# Side-chain replacements in a minibinder against ribosomal protein bS20

The target is small ribosomal subunit protein bS20 from Alphaproteobacteria.

Target sequence: MANTPQARKRIRRNDRRADINGSRVSQIRTFVKKVEAAIASGDKKQAEDALKVAQPHLQRGASKGVLHKNTAARKLSRLSHRIQALG

Starting minibinder sequence: QVQDPELREILKKIGVELFVRIMKLTFQREDEKKEGDEEAAEETSEEIREVNRAFDKVVRLIGQDDFDEAFDEWLAQ

Structure prediction before any mutation:
């Protein structure tokens, strides 16, 4: 099973996509870091704008399964609460 | 839940790795659907379900709050 021609083709396809999608995952981390930096600077407007950019990328990366949508939603909620606290 | 601190740290890392794998597979399935390869997309969906089951077991062992903390740390790196 593991060494069939179909299994080898799928493994090669998945390896190529893993590199591309790893870059997409790294981009999610970059957007979230920008929100964190804006919060640390105390600039509420900048943090709000950065969160608006980060939100769709984090949500798109989550599984359509219910549990994993909740992970993204919980992170976004924690960021939103910290931004609101900036006054 | 697991009490051993060393085992908990290992499980936190595994949990994050599983969640990252789910994210990559979700992007892969999107691309497969855009290409019209519905058979590949269904294979990817099955893999997502398998990884989700493993992820759920890890979260049950360390708790949701500890996973969220590990995810926050991973995002900050």
């Amino acid at each position: 099973m593991a060494n069939t021609p179909q299994a080898r083709k799928r493994i090669r396809r998945n390896d190529r996509r893993a590199d591309i999608n790893g870059s997409r995952v790294s981009q999610i981390r970059t957007f979230v870091k920008k929100v964190e930096a804006a919060i640390a600077s105390g600039d509420k407007k900048q943090a709000e704008d950065a969160l608006k950019v980060a939100q769709p990328h984090l949500q798109r990366g989550a599984s359509k399964g219910v549990l994993h949508k909740n992970t993204a939603a919980r992170k976004l909620s924690r960021l939103s609460h910290r931004i609101q606290a900036l006054g | 839940q697991v009490q051993d601190p060393e085992l908990r740290e290992i499980l936190k890392k595994i949990g994050v790795e599983l969640f990252v794998r789910i994210m990559k597979l979700t992007f892969q399935r999107e691309d497969e659907k855009k290409e019209g390869d519905e058979e590949a997309a269904e294979e990817t969906s099955e893999e997502i379900r398998e990884v989700n089951r493993a992820f759920d077991k890890v979260v049950r062992l360390i708790g949701q709050d500890d996973f969220d903390e590990a995810f926050d740390e991973w995002l900050a790196q």

Nothing here is measured; every structure and outcome is a computed prediction.

1. K24I, in helix 1 of the binder, scores about level with the starting design. The lysine lies against target N21 and V25, whereas isoleucine keeps only V25; elsewhere, binder Q64 gains a hydrogen bond to target R74. The positive charge at position 24 appears dispensable. The starting design remains the parent, the best design so far, which gives way only to a candidate that scores above it.

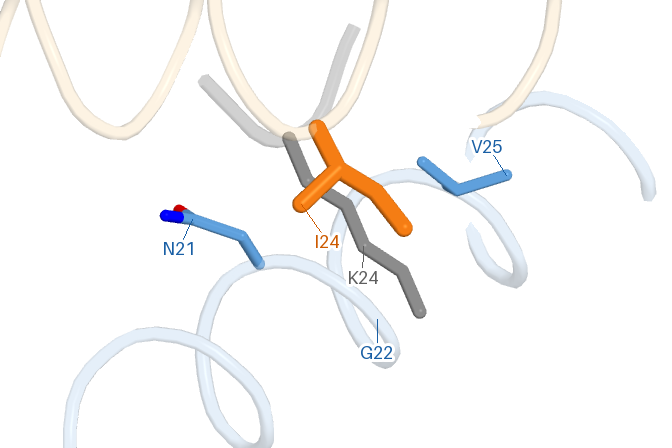
K24I beside target N21, G22 and V25, with the old side chain gray, the new one orange and target residues blue. These views use one predicted model apiece and draw its polar contacts as dashes; the discussion ignores those that don't recur across predictions.

2. E35D leaves predicted binding essentially unchanged. Either acid at this helix 1 position forms a salt bridge with target R17, probably because the long, flexible arginine can accommodate a partner shorter by one methylene group. The parent keeps E35.

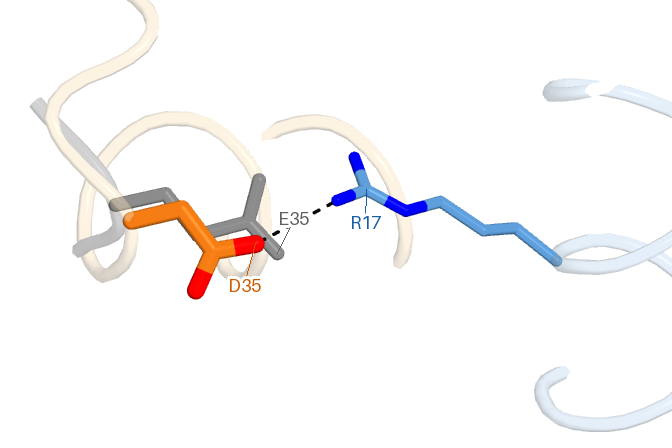
E35D with target R17.

3. F27S brings a large predicted loss. In the parent, this helix 1 ring rests against target N21, R24, I28, R60 and G61. Serine is small and polar and could cover little of that surface. The candidate cannot be placed reliably on the target, so lost packing is an inference from the parent's structure alone. F27 stays.

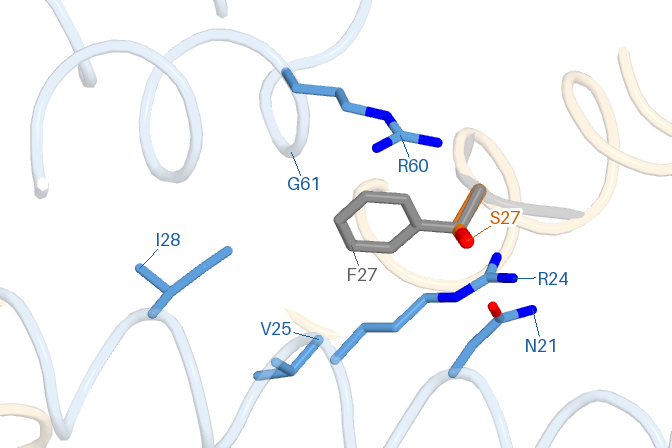
F27S laid onto the parent's pose, with target N21, R24, V25, I28, R60 and G61.

4. Q28D, also in helix 1, is predicted to strengthen binding. Glutamine hydrogen-bonds to target N14 and leans on R17, while aspartate hydrogen-bonds to target N21 instead. Binder E32 gains a salt bridge with target R17, although binder E43 loses its bridge to target R13. The benefit may come from the new hydrogen bond, from added negative charge beside an arginine-rich helix, or from both. This candidate becomes the parent.

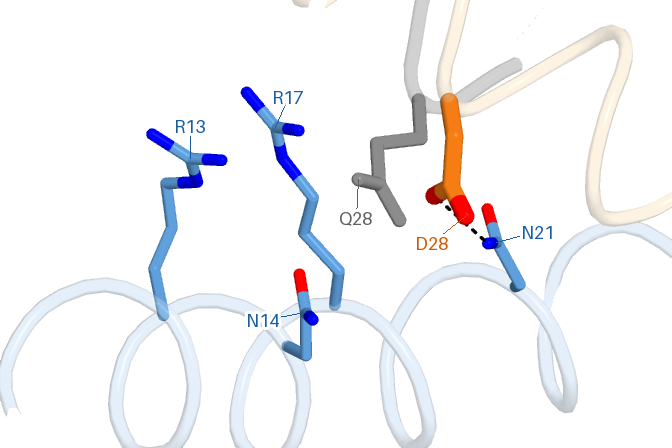
Q28D with target R13, N14, R17 and N21.

5. F27L scores far below the new parent and is dropped. Leucine still meets target N21, R24 and R60 but misses G61, and the salt bridge between binder E30 and target R60 disappears. Hydrophobic character alone seems insufficient here. Glycine leaves the target backbone exposed, and a broad, flat ring may cover it in a way that a shorter, branched side chain cannot.

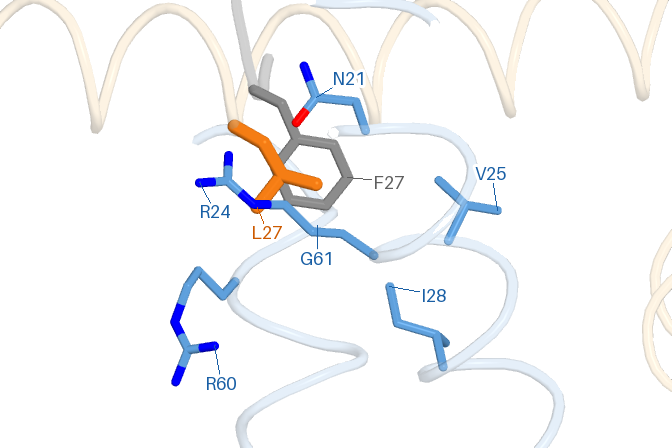
F27L among target N21, R24, V25, I28, R60 and G61.

6. D37E, in the loop after binder helix 1, is computed to be neutral. Aspartate forms a salt bridge with target R13, while the longer glutamate only grazes target R13 and R17. New contacts elsewhere, including a backbone hydrogen bond between binder F19 and target H68, may offset the missing bridge. The replacement is not carried forward.

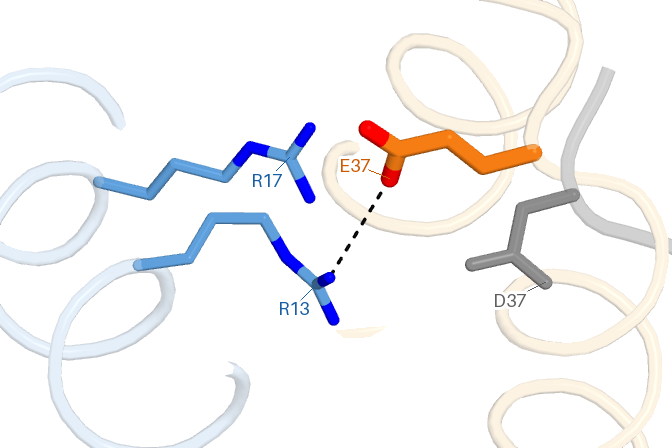
D37E with target R13 and R17.

7. With F67T, in binder helix 3, the prediction hardly moves. The phenylalanine only brushes target T71, and threonine makes no lasting contact with the target. A large aromatic residue that covers so little of its partner presumably has little binding to lose. The parent is unchanged.

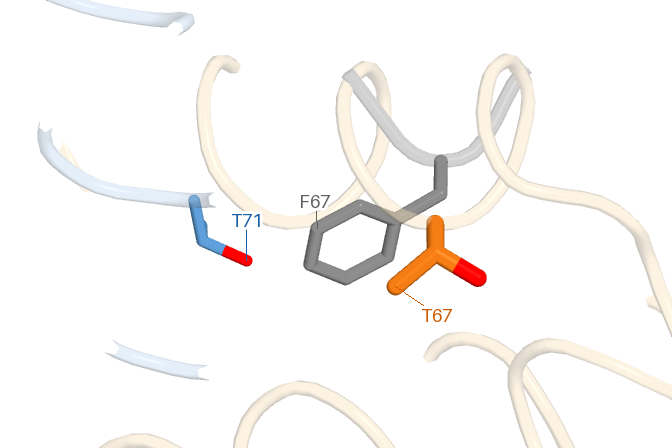
F67T near target T71.

8. E30W is computed to be strongly unfavorable. The helix 1 glutamate forms a salt bridge with target R60; tryptophan lies against the same arginine but cannot balance its charge. Binder R29 also loses a hydrogen bond to target S63. Lost charge pairing and added bulk are both plausible causes, and this candidate does not separate them. E30 is retained.

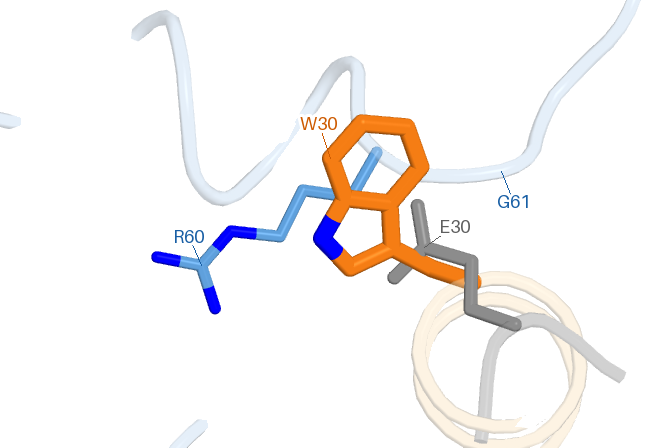
E30W with target R60 and G61.

9. F71T, in binder helix 3, yields neither a predicted gain nor a loss. The ring's contact with target T71 gives way to a hydrogen bond from the new hydroxyl to target K75. Binder F19 also comes to touch that lysine, while binder D68 loses its salt bridge with target R78. These exchanges appear to cancel, and the parent keeps F71.

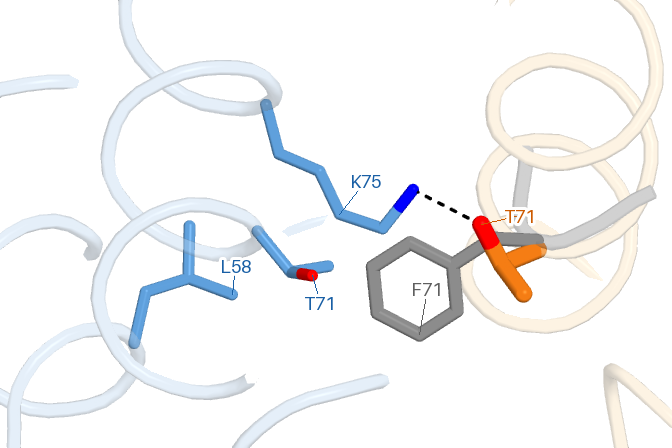
F71T with target L58, T71 and K75.

10. D72Q is predicted to weaken binding greatly and is set aside. In the parent, this helix 3 aspartate forms salt bridges with target K75 and R78. Glutamine can hydrogen-bond but carries no charge, which suggests that polarity alone does not satisfy this basic patch. The modelled complex is too uncertain to show what the glutamine touches.

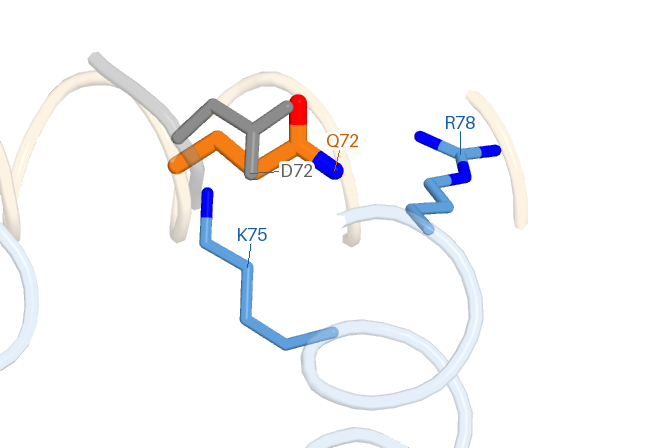
D72Q with target K75 and R78.

11. M23I scores on a par with the parent. Methionine extends from helix 1 to target V25 and G61, whereas the β-branched isoleucine only skims target V25 and I28. Binder F27 also loses touch with target G61. The contacts do not explain why this thinner packing carries no evident cost. M23 remains.

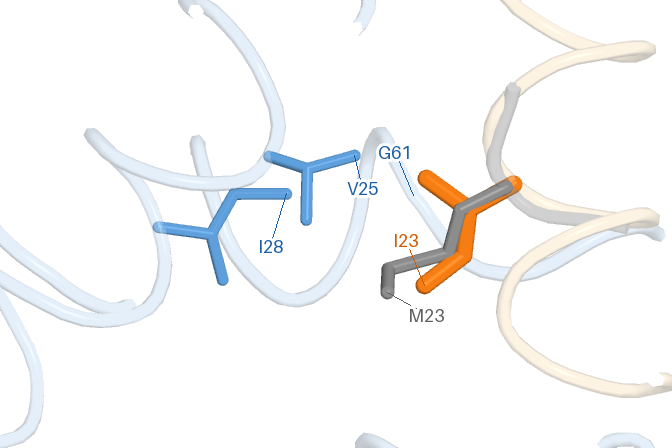
M23I with target V25, I28 and G61.

12. F55V, in binder helix 2, makes no appreciable difference to predicted binding. Valine sits against target H68, as phenylalanine does, so contact with this histidine does not seem to require an aromatic partner. The parent stands.

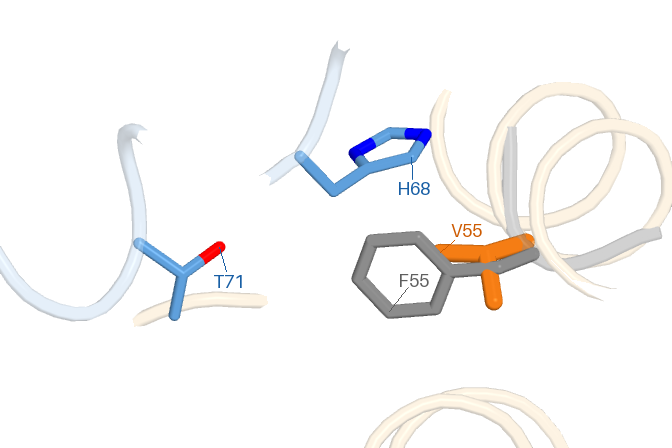
F55V with target H68 and T71.

13. F55S also scores about even with the parent. Serine gives up the contact with target H68 and finds no stable substitute, while binder D31 gains a salt bridge with target R17. That distant bridge could compensate, but the simpler inference is that position 55 contributes little. The serine is not adopted.

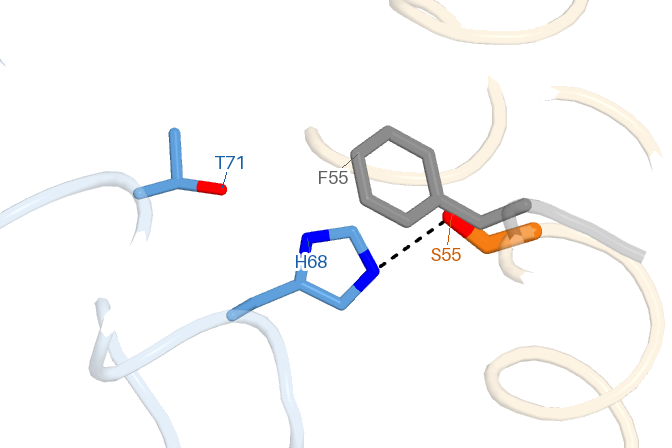
F55S with target H68 and T71.

14. F27D produces a large predicted loss and is discarded. The ring's contacts with target N21, R24, R60 and G61 vanish, the aspartate has no persistent partner, and the binder settles in a different pose. Nearby arginines might seem to invite an acid, but together with the serine and leucine results, this points to a need for broad aromatic packing.

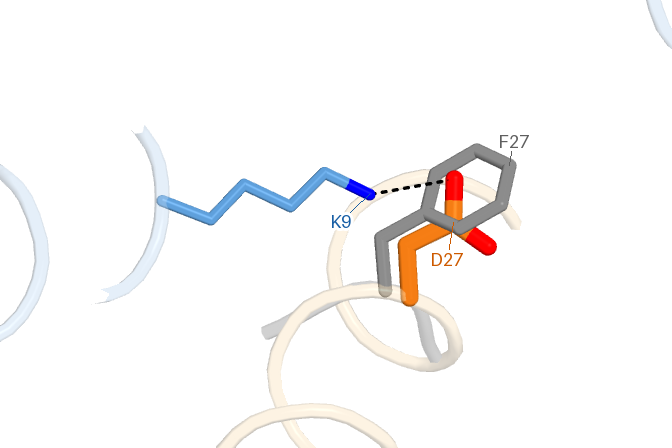
F27D with target K9, the parent binder laid onto the new pose.

15. For D72F, the computed effect is strongly unfavorable. Phenylalanine lies along target R74, K75 and R78, but the aspartate's salt bridges are gone. Target R78 also exchanges its bridge with binder D68 for one with binder E69. Since an amide and an aromatic ring both fare poorly, negative charge is the likely requirement at position 72. The aspartate stays.

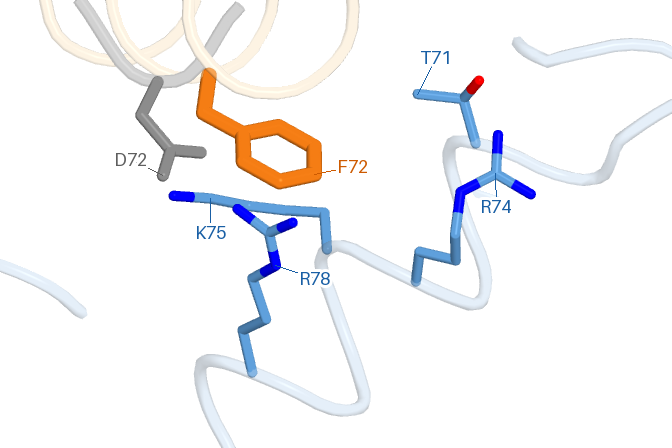
D72F with target T71, R74, K75 and R78.

16. T26V, in helix 1, is neutral in the prediction. Threonine rests against S63 in a target loop, and the similarly shaped valine makes only glancing contact with target R60, G61 and S63. The hydroxyl group apparently adds little, and the parent is left as it is.

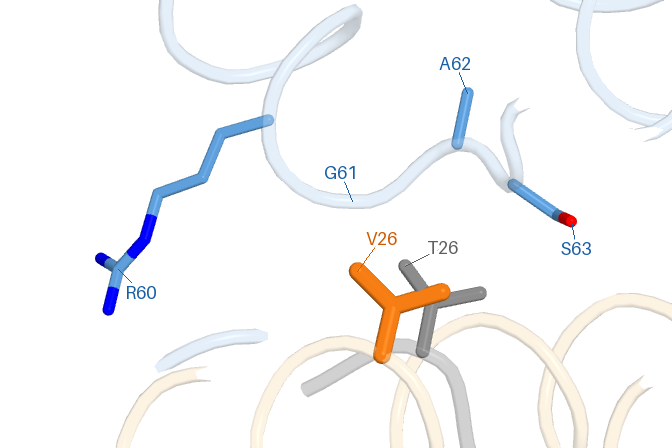
T26V with target R60, G61, A62 and S63.

17. F55L scores neither above nor below the parent to any real extent, and is not kept. Leucine preserves the contact with target H68, while binder T26 slips away from target S63. As with valine and serine, the result suggests a position indifferent to side-chain size over this range.

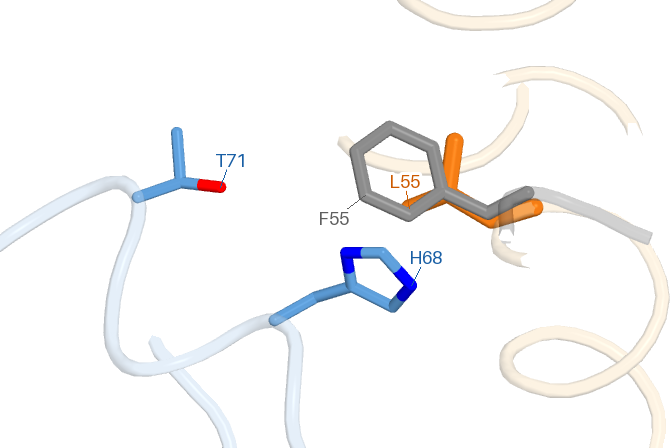
F55L with target H68 and T71.

18. Q64F, in binder helix 3, gives a predicted gain and is carried forward. Glutamine touches and hydrogen-bonds to target R74; phenylalanine forgoes that bond but lies against both target T71 and R74. The ring may bury more surface and could make a cation–π interaction with the arginine. Shifts elsewhere may contribute too: binder F19 gains a backbone hydrogen bond to target H68, binder F55 reaches target L67, and binder N52 replaces binder R29 as a hydrogen-bond partner of target S63.

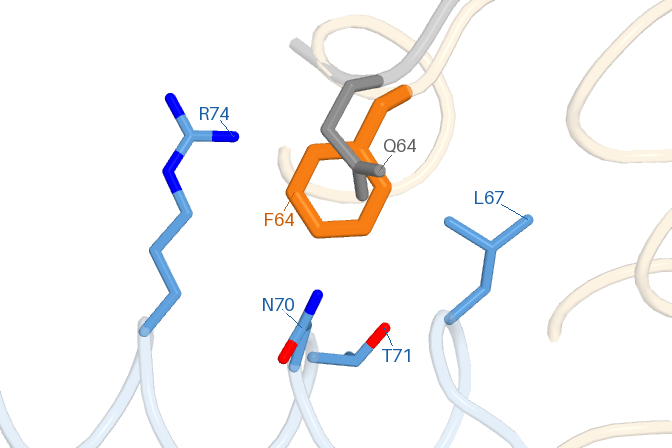
Q64F with target L67, N70, T71 and R74.

The best design of the series carries Q28D and Q64F, and in predicted binding it scores far above the starting design, with a confidently modelled interface.

Final sequence: QVQDPELREILKKIGVELFVRIMKLTFDREDEKKEGDEEAAEETSEEIREVNRAFDKVVRLIGFDDFDEAFDEWLAQ

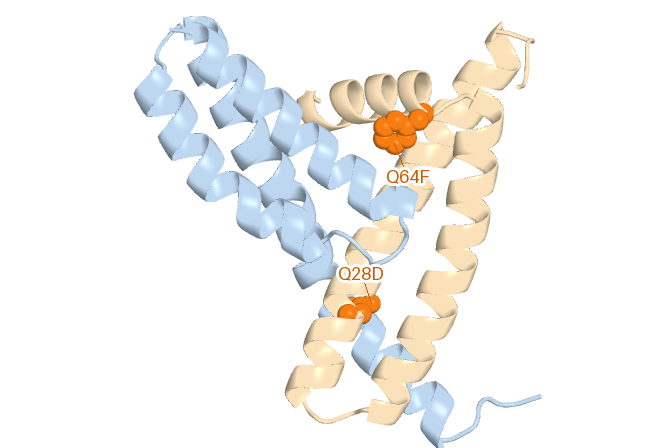
The whole final complex, with the target pale blue, the binder pale orange and the side chains changed by Q28D and Q64F as orange spheres.

The predictions favor a binder that meets this basic, largely helical surface with precisely placed acids and aromatic rings on helices 1 and 3. The most sensitive binder positions tested are 27, 30 and 72. Position 27 favors phenylalanine, spanning target N21, R24, R60 and G61. Position 72 favors aspartate, paired with target K75. Position 30 favors glutamate over tryptophan beside target R60, although in the final model the two touch without a salt bridge. The predicted gains come from aspartate at 28, hydrogen-bonded to target N21, and phenylalanine at 64, against target T71 and R74.

Binder F19 against target H68 and T71, and binder W74 and L75 around target R29, also belong to the modelled interface, but their importance is untested. Binder position 55 accepts varied side chains, and 23, 24, 26, 35, 37, 67 and 71 each tolerate the one replacement tried. The predictions disfavor a small, aliphatic or acidic residue at 27, tryptophan at 30, and an uncharged residue at 72. Neither acids nor rings are favored everywhere: aspartate helps at 28 and is costly at 27, just as phenylalanine helps at 64 and is costly at 72.